# Reshaping a minibinder for the mycobacterial mini-circle protein

The starting design is an 88-residue helical minibinder set against the mini-circle protein from Mycobacteriales, mainly through its first two helices and the loop between them.

Target: MIDKELAAVLDANRTALIDSVARLTDVQSRSRLVPSLTTPIALVKHCAAAERVWFQRTVAGLAEAECDGYAAGDDRGWLVDPEQTLADVIAEYEAAADRSRHIAQGPDPADRFVHYRRGEVTFHWIGLHMIEELARHAGHADILVEQILAAPQ

Starting binder: GLEAVIEEAKDYQKALGDFIIEAGKDPKIEDAILEELQRLYLKLDKLIKKNEARVAEGGEDNEEFEEDLEKEFEEIKKLVAATAALIN

This is the structural model for those sequences.
């Protein structure tokens, strides 16, 4: 099981990401403010993929095709289906995060797992990495949302 | 066979994904163009996954599935080319 303090910090950052973007309309969530495909909705999709990669693929040992959604860490994780709403993508993220919480109950912090590209890591390291991942992208979302809400509607 | 066409479609999809990511770096490219390319990318992804499942379930190539995949793949490639032409 992840340490209770690490689990709480991870959940705080999961909440921060979602709370940051949840105020936006669908159109606002797709605003292109930087020279990349990074948008508020793409950040949520990317973080859902990270949840699946680290918990479903790495800890639980599911094959990529067995995961409940996109589960790779490449640039294609930034591609968003224009037919999905922000609410759809948030719901997919929340489902992935709930699955992660369930999976995280099993291992001990010193248990080792093999990531398909990074190689062997401890479960403790996976917890730290996910905090880093969510905190960075919640920060990216905060800045993008601030810019979006400051612009004329 | 079916598996060979699947592999060709996967190679194309990878290149399309790289193209979309690079195009996203150019603020002059219209959002509608990028959205359509992303729609086509994900449509191709669903087509590939559908045919991968057919291989897994049947275990062998199916000539009718191969012909259907080739036809749908060619249609997607035509739409990608037409959409990309709007960038200029």

The binder's helix 1 runs past target D75, R76 and L79 and ends against the target loop containing R32, P35 and S36. Its connecting loop and the start of helix 2 surround target R32, and helix 2 continues along a second target loop, from L79 to P82.

Every structure and outcome here is computed rather than measured. Each candidate is built from the incumbent, the best design so far, and compared with it.

## 1. E35D and Q38H

Next to the incumbent, the E35D/Q38H variant is predicted to bind far worse. In helix 2, E35 rests on target P82, while Q38 lies against target L79 and hydrogen-bonds to the backbone of V80. The candidate has no reliable placement and is dropped. Aspartate is shorter and histidine less flexible, so either might fail to reach its partner.

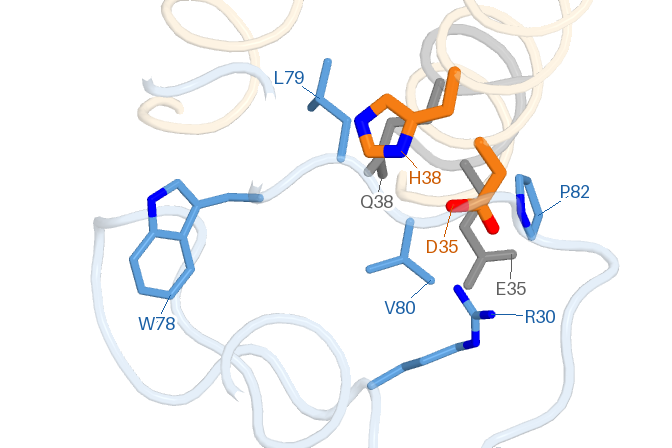
E35D and Q38H near target R30, L79, V80 and P82, with old side chains gray, new ones orange and target residues blue. In every panel, a dashed line is a polar contact in that particular model; some don't hold up in repeat predictions, and the text doesn't count them.

## 2. G17Y

Due to G17Y, the modelled interaction is severely undermined. G17, in helix 1, only grazes target L79, and with tyrosine there the complex no longer settles into a credible arrangement. The large ring probably crowds a place where the helix passes close to the target. Glycine stays.

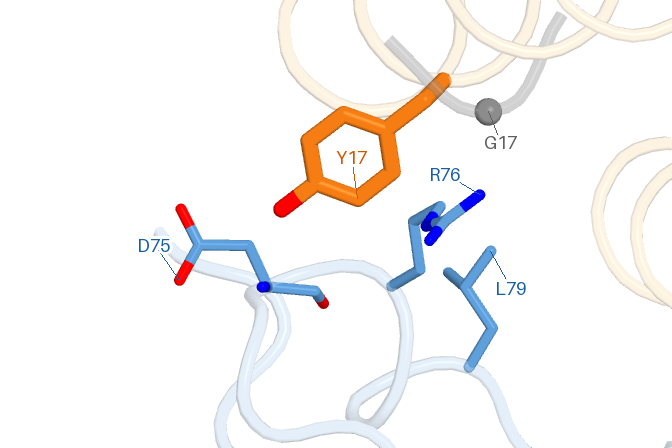
G17Y near target D75, R76 and L79.

## 3. L34A

With L34A, the binder is expected to bind much less tightly. L34, in helix 2, leans on target R32, whose long aliphatic stem can serve as a hydrophobic surface. Alanine is presumably too short to support it, and no dependable binding mode emerges. Leucine is kept.

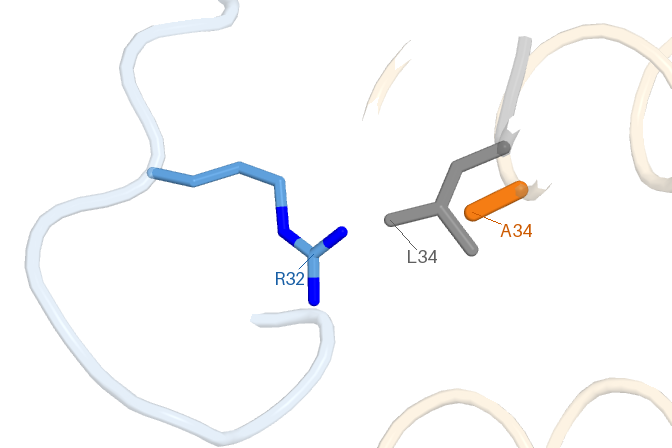
L34A beside target R32.

## 4. G24I

Our model suggests that G24I greatly hinders recognition of the target. At the end of helix 1, the G24 backbone hydrogen-bonds to target R32 and to the backbone of target S36. A branched side chain plausibly obstructs so close an approach, and the candidate cannot be docked with confidence. It is discarded.

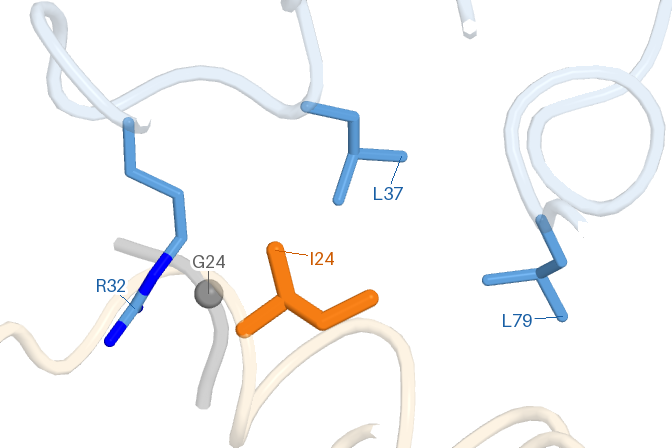
G24I near target R32, L37 and L79.

## 5. P27M

Probably, P27M leaves the binder holding the target more tightly. Proline in the connecting loop just brushes target R32, whereas methionine stretches along target R32, L33, V34 and P35. Binder D31 also settles against R32. A long, flexible, nonpolar side chain seems well suited to this largely hydrophobic stretch, and the candidate becomes the incumbent.

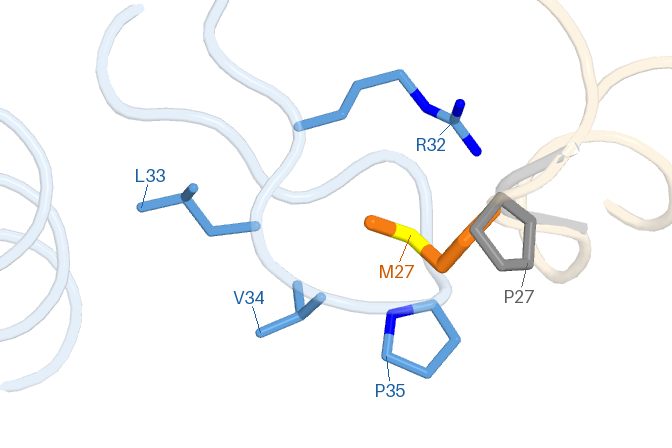
P27M alongside target R32, L33, V34 and P35.

## 6. I29S, L34Y and Y41F

Compared with the incumbent, the I29S/L34Y/Y41F variant is predicted to bind far worse. The backbone of I29, in the loop, hydrogen-bonds to target R32; L34 supports the same arginine; and Y41, in helix 2, covers target R76 and L79. With both ends of the site altered and no trustworthy complex to inspect, we cannot assign blame. None of the replacements is kept.

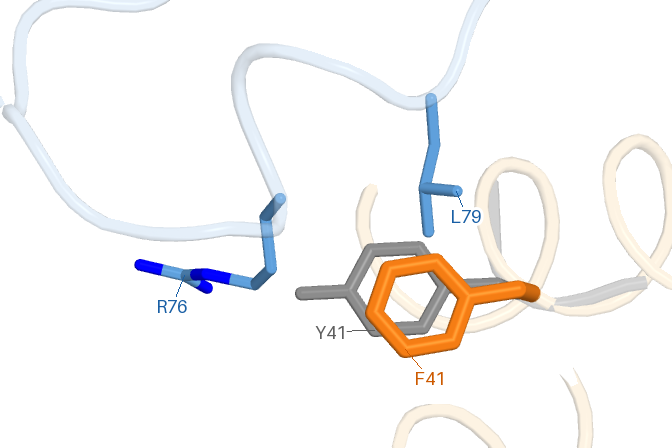
Y41F near target R76 and L79.

## 7. L42N

L42N weakens the computed interaction. In helix 2, leucine contacts target V80 and D81, but asparagine retains only D81. Nearby, binder Q38 trades target L79 for P82, and farther off binder D31 stops resting on target R32. A polar amide is likely a poor cover for the valine, so leucine stays.

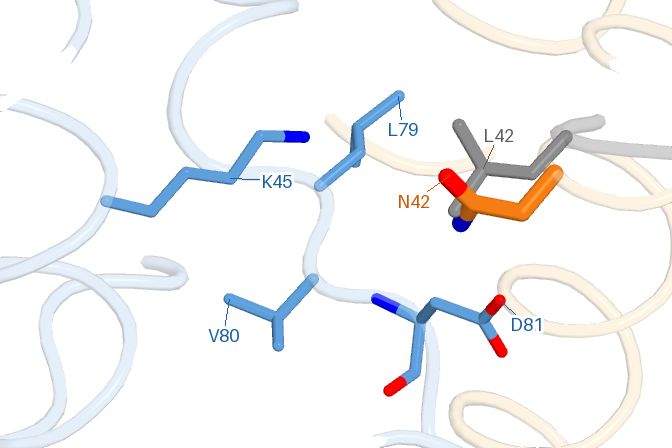
L42N near target K45, L79, V80 and D81.

## 8. D68S

With D68S, the modelled binder appears to bind just as tightly. Position 68 is in helix 3, and neither side chain makes a lasting contact with the target. The incumbent's hydrogen bond from the K14 backbone and salt bridge from D18, both to target R76, disappear without evident cost. The incumbent stands.

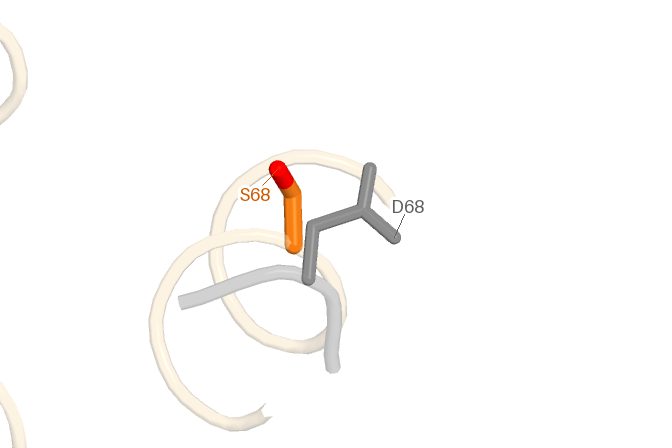
D68S, with no target residue close enough to be drawn.

## 9. L34S

The model suggests that L34S badly impairs recognition. Leucine's contact with the stem of target R32 gives way to an uncertain placement of the whole binder. Serine fares like alanine, which points to a need for nonpolar bulk here, whether to support the arginine or to brace the binder itself. Leucine remains.

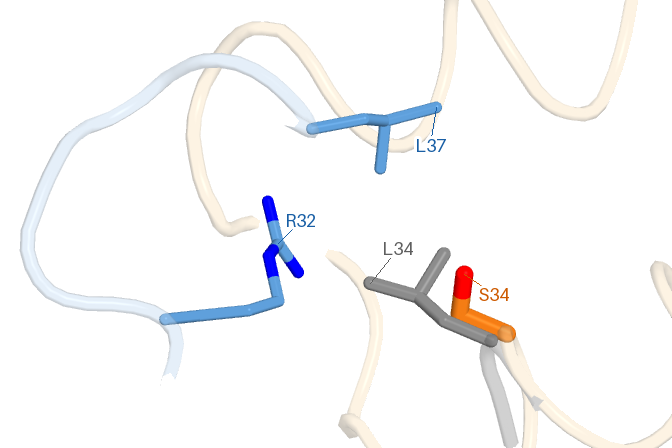
L34S near target R32 and L37.

## 10. Y41M

Y41M probably leaves the binder much more loosely bound. Methionine still touches target R76 and L79, but binder K14 and D18 lose their polar links to R76, binder Q13 engages it instead, and binder I21 reaches target L37. Those same links vanished harmlessly in candidate 8, so they hardly explain the drop. A flat ring may fit against the arginine and leucine better than a flexible chain. Tyrosine stays.

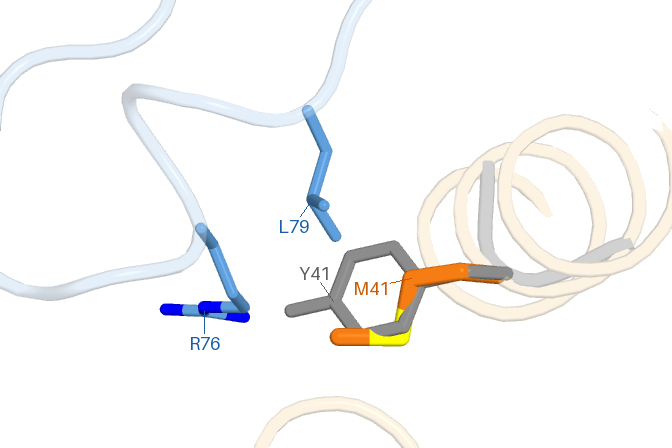
Y41M against target R76 and L79.

## 11. K25W and Y41F

Against the incumbent, the K25W/Y41F variant is expected to bind far worse. K25, at the end of helix 1, skims target P35 and S36, while Y41 lies over target R76 and L79. No convincing complex forms, and the candidate is dropped. Y41F also appeared in candidate 6, casting suspicion on the missing hydroxyl, but the bulky tryptophan could equally be responsible.

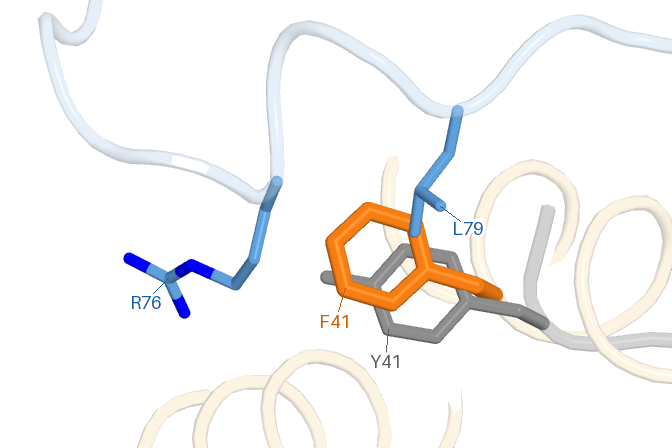
Y41F beside target R76 and L79.

## 12. K14E and D31N

Due to K14E and D31N, the predicted interaction is reinforced. In helix 1, glutamate keeps the backbone hydrogen bond to target R76 and removes a positive charge from beside that arginine. In helix 2, N31 still rests on target R32, but exchanges aspartate's salt bridge for a hydrogen bond to the backbone of target R30. Relief of repulsion is an attractive explanation, though the pair cannot be separated here. Both are carried forward.

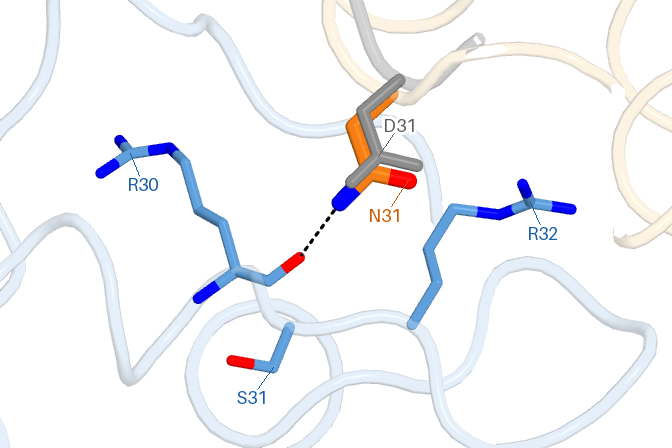
D31N near target R30, S31 and R32.

## 13. I21V

With I21V, the binder is predicted to bind less tightly. Both isoleucine and the slightly smaller valine touch target D75 from helix 1, so the contacts do not explain the decline. Isoleucine is retained.

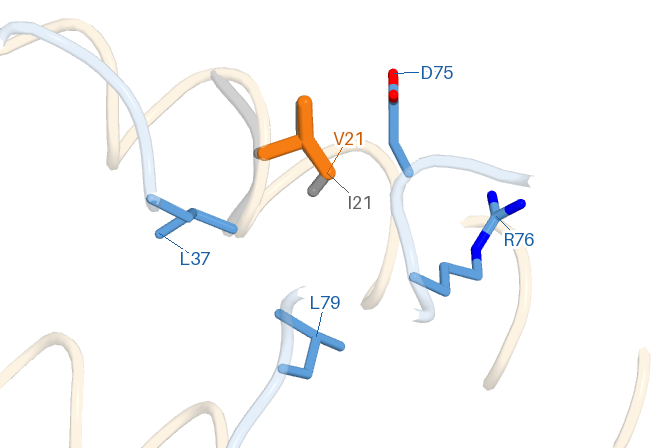
I21V near target L37, D75, R76 and L79.

## 14. D11E, E35M and L42F

Our model suggests that D11E, E35M and L42F together enhance recognition. Position 11, in helix 1, stays clear of the target. M35 keeps target P82 and adds R30, while F42 adds target L79 to V80 and D81. Binder Q38 gains target P82, and binder K46 forms a salt bridge with target E83 as binder R39 leaves it. Broader nonpolar coverage plausibly helps, though no replacement is isolated. This is the new incumbent.

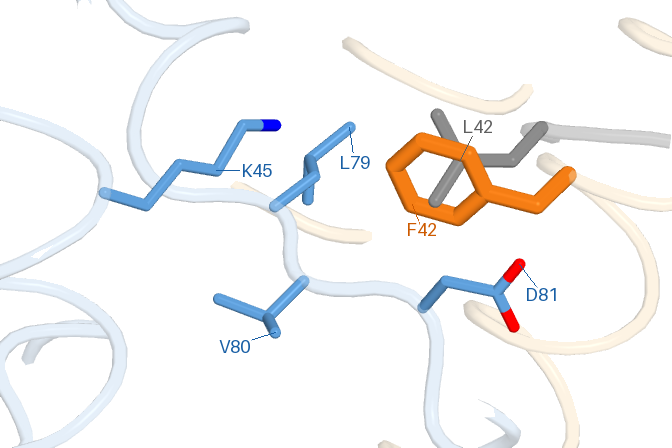
L42F near target K45, L79, V80 and D81.

## 15. K25N and K46R

Probably, K25N and K46R leave the binder less tightly bound. N25 is as peripheral as lysine, merely adding a light touch on target R32. In helix 2, R46 preserves the salt bridges to target D81 and E83, and binder R39 gains one to E83. However, binder I20 loses target L37 and binder M27 loses target L33, which may outweigh the extra charge pairing. Neither replacement is kept.

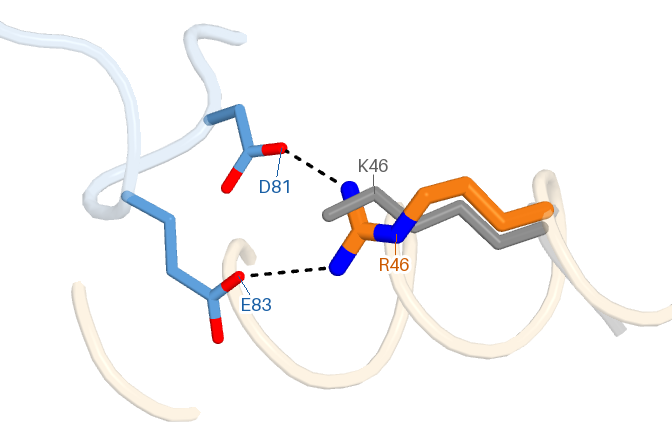
K46R near target D81 and E83.

## 16. G24H, I29L and R39E

Next to the incumbent, the G24H/I29L/R39E variant binds worse in the prediction. H24 hydrogen-bonds to the backbone of target P35 and touches L37, but glycine's bonds to target R32 and S36 are gone, as are those from the binder backbone at positions 26 and 29 to R32. In helix 2, E39 gives up target P82 and sits near the like-charged E83. Binder E14 gains a salt bridge to target R76, apparently too little to compensate. The incumbent holds.

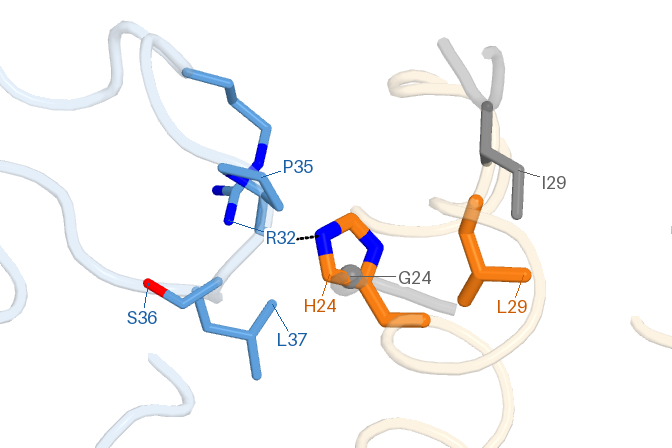
G24H and I29L near target R32, P35, S36 and L37.

## 17. I21V

With I21V made on the present incumbent, the computed interaction is essentially undisturbed. Valine keeps target L37 and D75 but loses R76, while binder E14 swaps its backbone hydrogen bond to R76 for a salt bridge. Since this replacement was unfavorable in candidate 13, its cost seems to depend on the surrounding interface. Isoleucine stays.

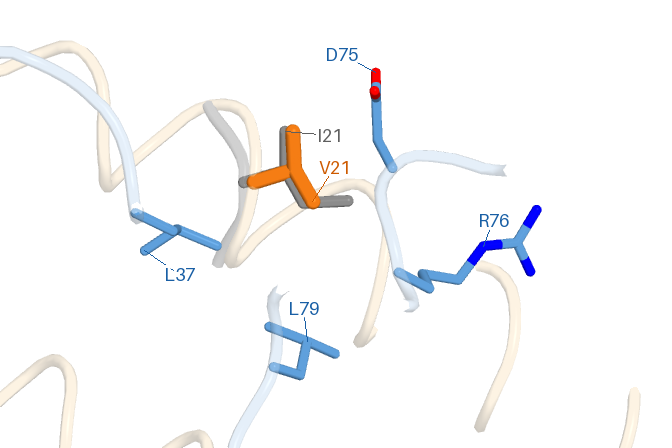
I21V among target L37, D75, R76 and L79.

## 18. N31D

With N31D, the binder is expected to bind about as tightly. Aspartate regains the salt bridge to target R32 and gives up the hydrogen bond to the R30 backbone. Binder M35 loses target R30 and P82, and binder I20 loses target L37, at no clear cost. This hints that K14E drove the gain in candidate 12, although the background has since changed. Asparagine remains.

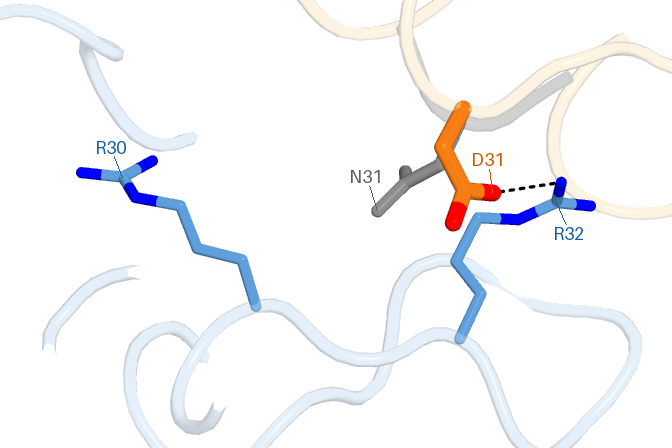
N31D near target R30 and R32.

## The final design

The best design is candidate 14, carrying D11E, K14E, P27M, D31N, E35M and L42F. Its interface is modelled with confidence, and it is predicted to bind far better than the starting design.

Final binder: GLEAVIEEAKEYQEALGDFIIEAGKDMKIENAILMELQRLYFKLDKLIKKNEARVAEGGEDNEEFEEDLEKEFEEIKKLVAATAALIN

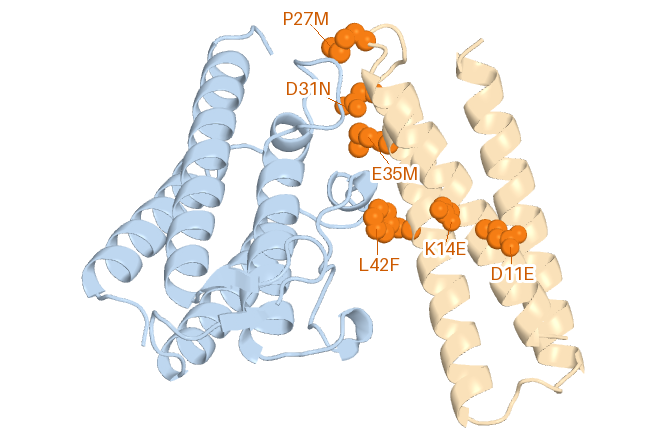
The final complex, with the target pale blue, the binder pale orange and side chains that differ from the start as orange spheres.

## What this target wants

Around target R32, the predictions favor backbone hydrogen bonds from binder positions 24, 26 and 29, with glycine at 24 and leucine at 34. A long nonpolar side chain at 27, lying along target R32 to P35, gives the only improvement traced to a single replacement. Position 31 accepts asparagine or aspartate.

Around target R76 and L79, they favor tyrosine at binder position 41, glycine over a large ring at 17, and isoleucines at 20 and 21, with valine at 21 tolerated only in some settings. Acidic residues at 14 and 18 complement the arginine.

Along target L79 to E83, the best model uses methionine at binder position 35, phenylalanine at 42, glutamine at 38 to reach the V80 backbone, and lysine at 46 to meet D81 and E83. The first two were favored as part of a group.

The predictions argue against bulk at binder positions 17 and 24, small side chains at 34, methionine at 41 and a polar amide at 42. More tentatively, they discourage positive charge beside target R76 and negative charge beside target E83.